The target is a WYL domain-containing protein from Clostridia, possibly a single domain of it: MTGRKFEVAADFSLEDYLQNSLGIERGPQVYEVIIRFHRDQARWIKERQWHPGQVMEELPDGGLVLKMHLSGLQEVKRWVLSFGSRAEVLAPPELRREVAREAKELAALYDHI

The starting binder is a nanobody, numbered sequentially rather than by an antibody scheme: EVQLVESGGGLVQPGGSLRLSCAASGFTFSSYGMAWFRQAPGKEREGVSGIILSSGSTYYADSVKGRFTISSDNAKNTVYLQMNSLRPEDTAVYYCARLVAETTIELEEYLFAYWGKGTLVTVSS

Predicted structure:
Amino acid sequence: MTGRKFEVAADFSLEDYLQNSLGIERGPQVYEVIIRFHRDQARWIKERQWHPGQVMEELPDGGLVLKMHLSGLQEVKRWVLSFGSRAEVLAPPELRREVAREAKELAALYDHI
Amino acid sequence: EVQLVESGGGLVQPGGSLRLSCAASGFTFSSYGMAWFRQAPGKEREGVSGIILSSGSTYYADSVKGRFTISSDNAKNTVYLQMNSLRPEDTAVYYCARLVAETTIELEEYLFAYWGKGTLVTVSS
């Protein structure tokens, strides 16, 4: 029996877990990711550390800009989409286009309701 | 608090020149990009010119290349738009704007979150 497994678990942090989820995916280069959050979402985002080295700026309309450097885009794409229309990808252009395509396809599923 | 104050607008004849100024305060000036946008009556606001203050890189809409020059005086926290060879279609309210974060600048409105109140430029004989 080894107590080492329990000692490793003592380092767990919810904020570290969320941070690792956003940066788990590997890419050939570091991506500069910039997201604008609507005022209704801004406080929740502002109160947490999502990634080491993140930068935040409050906007005049009460919204929030979050800047991070991530190793991949798949996790952050899912994360941004979870906020619906309260989050907008500003950079990189490839992530913005992917989110826009997903949103358009999602809207089409509900057009007849 | 970020503030952007435009000045230098006015009435000018076709072929004339104006220089617009945008005095900026409330942020570390050299850490951001700045741009000029314009909105003619009944039209969407469109990008005119931009500058990344940290690198000095400049950007121009095709409709103004060769006629307009963007520049900055970092000691005065001021961005300028020198407008030469003005045409009636340049008539618009001109707005100064600051980029939401340091990034590659495109003259797309969604990249800018801070705006001045605008200065009117009228090109008419």

None of these binders has been made or tested, so every structure and binding outcome is a prediction.

Would the nanobody bind better or worse after A113Y and Y114Q, both in its CDR3 loop? Worse, by prediction, so the starting design remains the parent, the best design so far. In it, Y114 hydrogen-bonds to target E57 and the backbone of E58 and rests against P60, while A113 grazes target R36, L59 and P60. The variant cannot be placed reliably, so contacts cannot explain the loss.

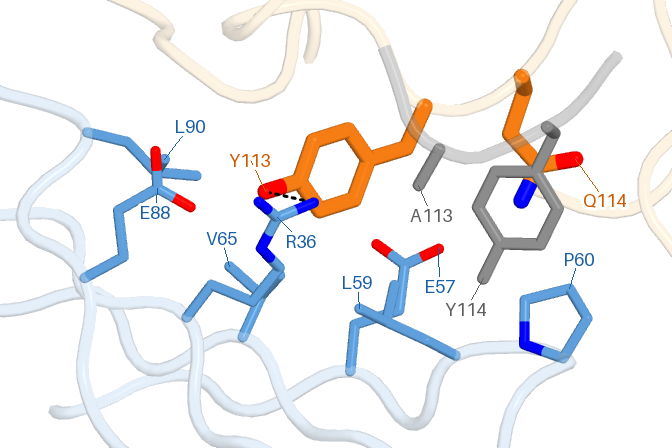
A113Y and Y114Q, with old side chains gray, new ones orange, and target residues including R36, E57, L59 and P60 blue. Dashes in these pictures mark polar contacts in a single prediction; the text follows the consensus of the predictions, so the two can differ.

Do R98Y and T103W, also in CDR3, make a stronger binder or a weaker one? A weaker one is predicted, and both are dropped. The parent's R98 forms a salt bridge with target E57, and T103 hydrogen-bonds to target E32 and touches I34. The variant's position is uncertain, but tyrosine lacks the charge that a salt bridge needs.

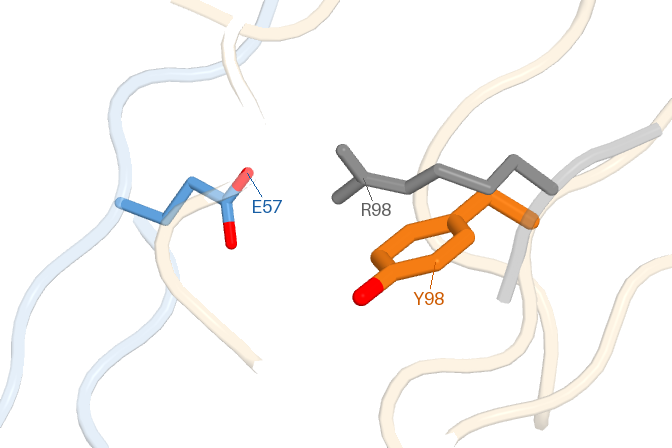
R98Y beside target E57.

Should we worry that Y114F might wreck binding? No, it is predicted to improve binding, and this variant becomes the parent. Removing the hydroxyl leaves a ring that packs against target E57, L59 and P60, while binder A113 settles against L59. Both of Y114's hydrogen bonds go, as does the one from binder Y32 to target E57. This patch seems to value nonpolar packing above those bonds.

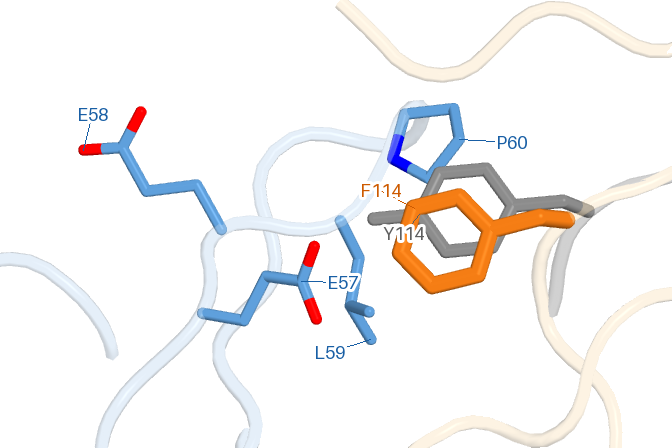
Y114F with target E57, E58, L59 and P60.

Is it fair to say that L111F with F114Y outperforms the parent? No, predicted binding is far worse. The pair enlarges a CDR3 leucine lying against target L90 and undoes the previous round's gain. No dependable arrangement emerges, and the share due to L111F is unknown.

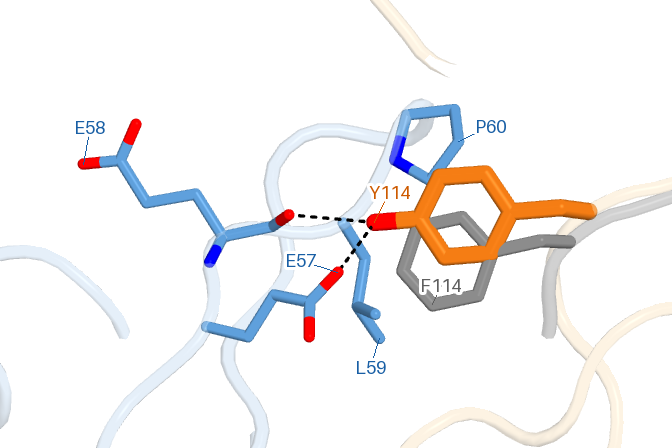
F114Y with target E57, E58, L59 and P60.

Would Y32K in CDR1, together with R98K, help or hurt? It is predicted to hurt badly, so the parent stays. Y32 only brushes target E57, whereas R98 forms the salt bridge to it. Lysine keeps the charge but lacks arginine's broad hydrogen-bonding tip. That may matter, though the variant has no trustworthy placement in which to check.

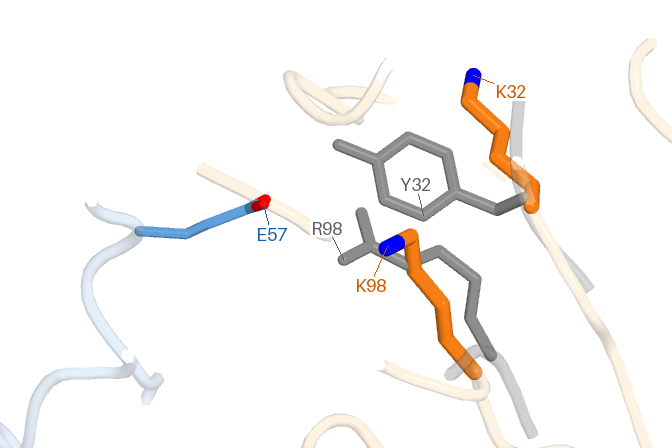
R98K and Y32K around target E57.

Which describes the CDR3 pair T103S and Y110F, stronger than the parent or weaker? Weaker, as computed, and neither is kept. F110 retains tyrosine's backbone hydrogen bond to target R36 and its packing against L90 and R96. S103 still bonds to target E32 but loses I34, and binder E102 loses its backbone bond to target K67. Threonine's missing methyl group is a plausible cause, although this round does not isolate it.

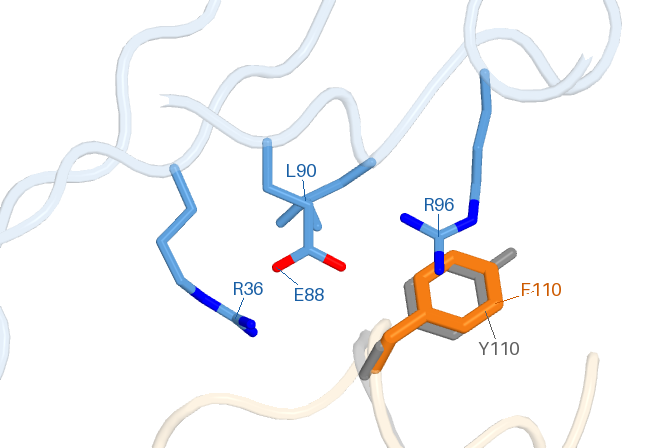
Y110F among target R36, E88, L90 and R96.

Is there reason to fear E102Y and I105L in CDR3? No, the pair is expected to strengthen binding, and both carry forward. E102 offered a backbone hydrogen bond to target K67, whereas Y102 lies across target E32, I34 and A91. Binder A101 takes over the K67 bond, V100 gains target I34, and T103 shifts its packing from I34 to E32. Position 105 has no steady contact before or after, so the new ring is the likelier, though unproven, contributor.

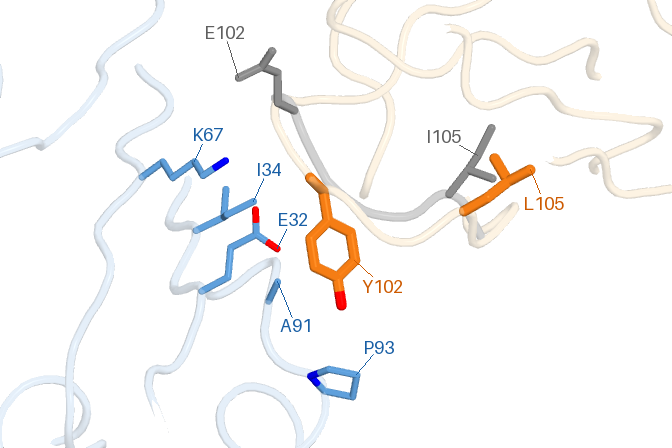
E102Y and I105L with target E32, I34, K67 and A91.

Does V100P, in the same loop, beat the parent? No, it falls far behind in predicted binding. Valine fits against a nonpolar patch of target I34, V65 and L90. Proline restricts the backbone and removes its amide hydrogen, which may distort the loop, but where this variant sits is unresolved.

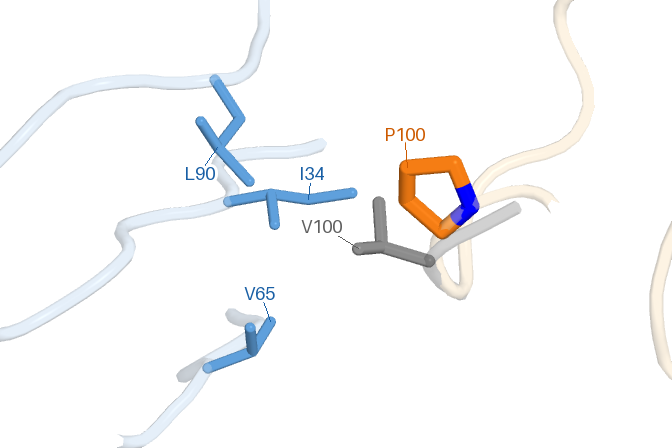
V100P laid onto the parent's pose, with target I34, V65 and L90.

Would binding rise or fall with E106F and A113I in CDR3? It is predicted to fall, leaving the parent in place. Both turn glancing contacts into packing, F106 against target P93 and I113 against target R36 and L59. However, binder V100 loses target V65 and L90, and Y110 loses its backbone bond to target R36. The added bulk may cost more elsewhere than it gains locally.

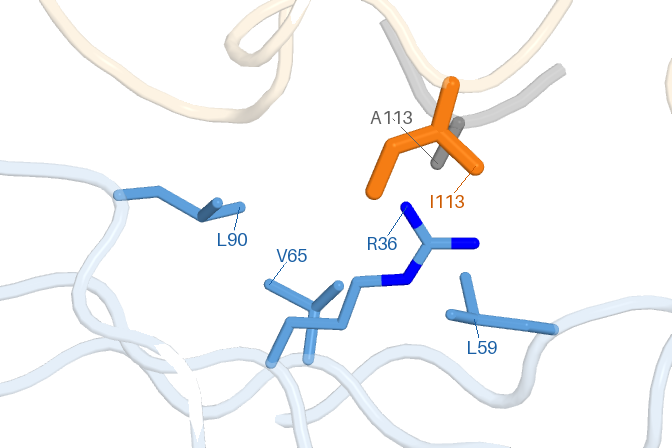
A113I with target R36, L59, V65 and L90.

Is the binder stronger or weaker with I52S in CDR2 and A101N in CDR3? Stronger, by prediction, making this the new parent. A101 bonded to target K67 through its backbone, while N101 both hydrogen-bonds to that lysine and packs against it. A neutral amide suits such a partner, perhaps outweighing binder V100's lost contact with target I34. Position 52 has no lasting contact in either form, though an indirect effect is possible.

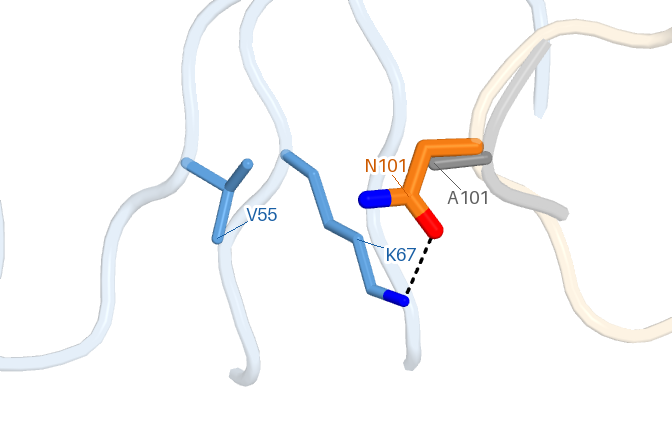
A101N near target V55 and K67.

Should Y32N with L111I make us nervous? Yes, binding is predicted to worsen sharply, and the pair is discarded. Y32 hardly reaches target E57, while L111 leans on target L90. Isoleucine branches closer to the backbone and might fit less well, but the modelled complex is too uncertain to tell.

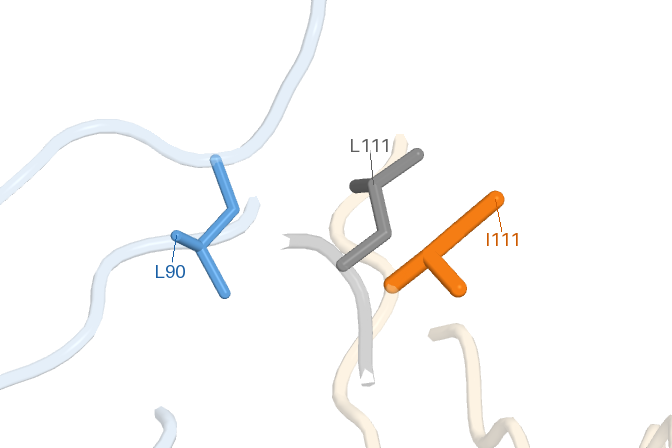
L111I laid onto the parent's pose beside target L90.

Can we say that N101R with L111Y improves on the parent? No, it is expected to bind far more weakly. Arginine replaces the amide bonded to target K67 with a like charge, and tyrosine replaces the leucine against target L90 with a larger ring. Repulsion and crowding are reasonable guesses, with no reliable structure to support them.

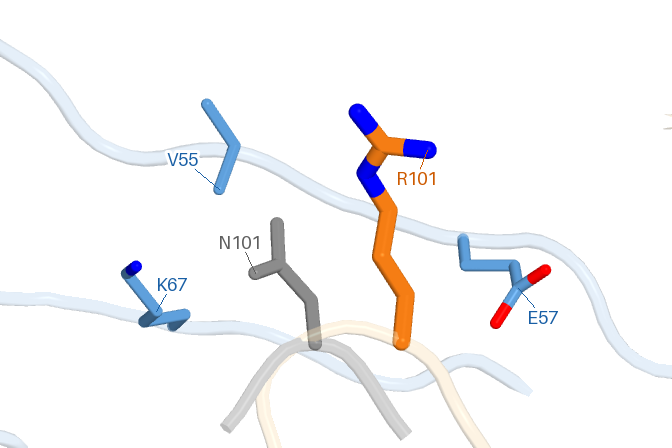
N101R with target V55, E57 and K67.

Would the nanobody hold on better or worse after N101K and Y102P? Much worse, the prediction says, so neither stays. K101 leaves target K67 for I34, again consistent with charge repulsion. P102 gives up tyrosine's broad packing and merely skims K67. Binder T103 also loses its hydrogen bonds to target E32, and V100 loses target V65.

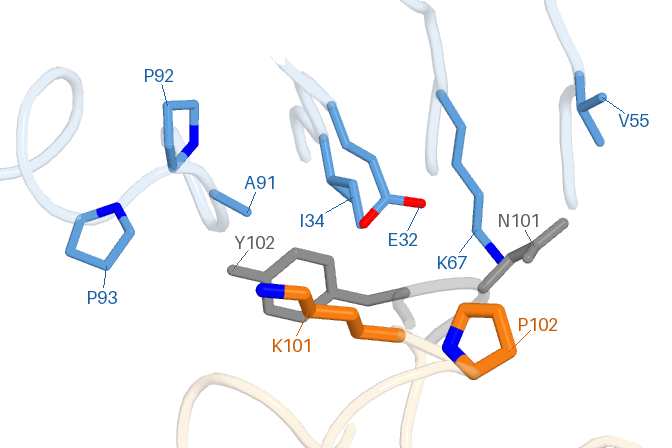
N101K and Y102P with target E32, I34, K67 and A91.

Do T103N and F114Y give a tighter binder or a looser one? A much looser one is predicted, and the parent stands. N103 keeps threonine's kinds of contact with target E32, and binder V100 regains target I34. Y114 recovers its hydrogen bonds to target E57 and E58, but both it and A113 stop packing against target L59. This echoes the earlier preference for phenylalanine, although T103N may share the blame.

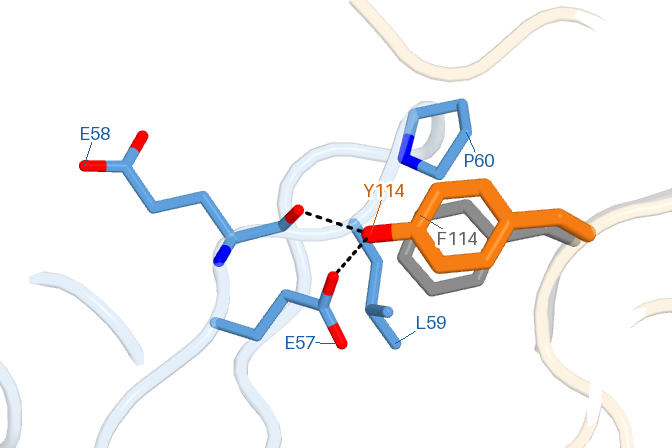
F114Y alongside target E57, E58, L59 and P60.

Might Y102K spoil binding? Yes, a large loss is predicted, so tyrosine stays. Its ring covers target E32, I34 and A91, whereas lysine finds no steady partner, despite E32's opposite charge. Binder N101 loses its hydrogen bond to target K67, and T103 loses its backbone bond and packing with E32. New contacts, from V100 to target K67 and N101 to target I34, apparently cannot compensate.

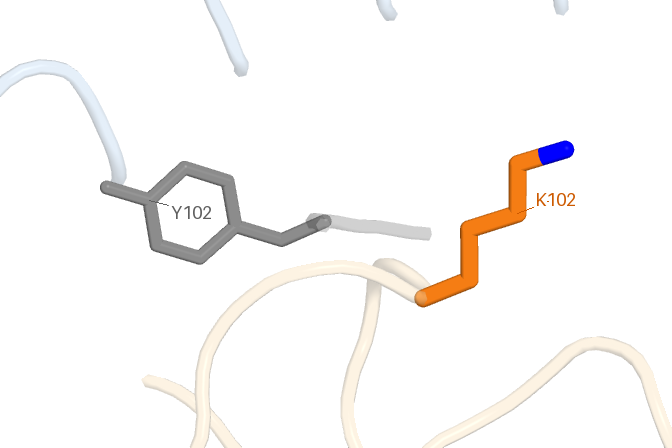
Y102K with the parent laid onto the new pose and no target residue close enough to draw.

Is it accurate to say that Y102H with Y110Q surpasses the parent? No, its computed binding is far poorer. H102 hydrogen-bonds to target E32 and packs against E32 and I34, but misses A91. Q110 still touches target L90 and R96, and binder V100 gains target I34. The contacts hardly explain so large a drop, though the tyrosines may bury more surface.

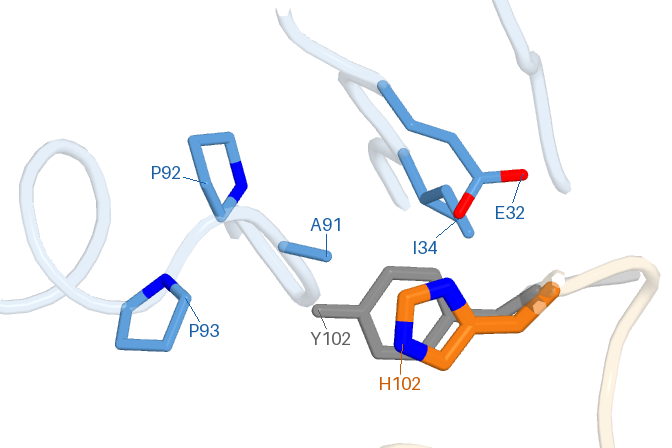
Y102H with target E32, I34, A91, P92 and P93.

Would binding be better or worse after Y110S and L111P? Far worse, as modelled, and both are set aside. In the parent, both positions press against target L90, and Y110 also meets target R96. Serine offers little surface and proline may bend the loop, though the variant has no clear placement.

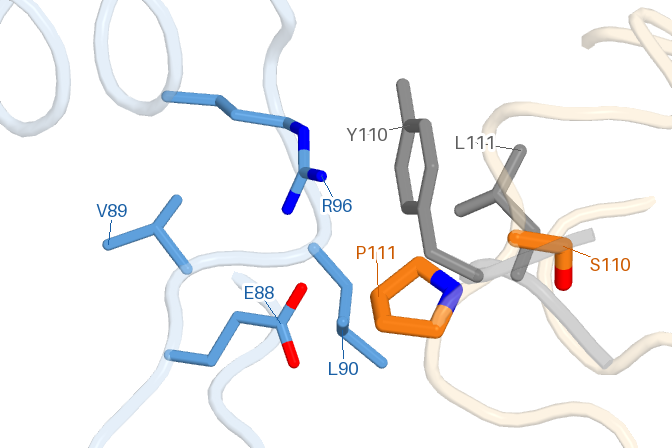
Y110S and L111P laid onto the parent's pose, with target E88, V89, L90 and R96.

The best design carries I52S, A101N, E102Y, I105L and Y114F, and has a confidently modelled interface. It is predicted to bind far better than the start: EVQLVESGGGLVQPGGSLRLSCAASGFTFSSYGMAWFRQAPGKEREGVSGISLSSGSTYYADSVKGRFTISSDNAKNTVYLQMNSLRPEDTAVYYCARLVNYTTLELEEYLFAFWGKGTLVTVSS

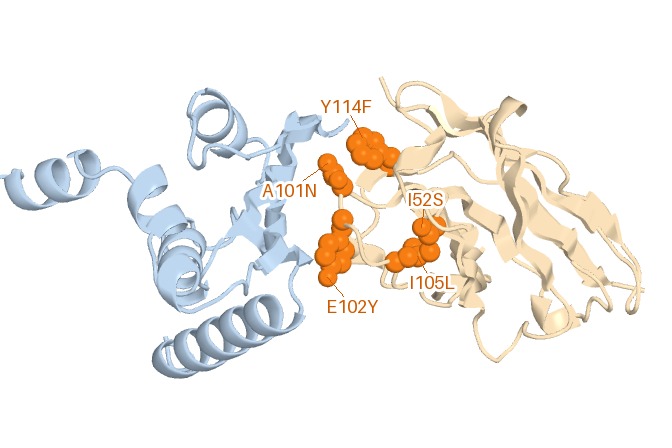
The whole final complex, with the target pale blue, the binder pale orange and side chains that differ from the start as orange spheres.

For this target, the predictions favor a CDR3 that covers the exposed nonpolar residues of its strands and pairs with nearby charges. The packing comes from tyrosine at 102 against target E32, I34 and A91, and phenylalanine at 114 against target E57, L59 and P60, with a small alanine at 113. Binder V100, Y110 and L111 gather around target L90. The polar links are arginine at 98 for target E57, neutral asparagine at 101 for target K67, and threonine at 103 for target E32.

Single changes argue against proline at 100, lysine at 102 and tyrosine at 114. Paired changes suggest, less firmly, avoiding positive charge at 101, prolines at other contact positions, bulk at 113 and replacements for R98, T103, Y110 or L111. An extra hydrogen bond or a larger side chain is not enough by itself, so weigh each against the packing it may displace.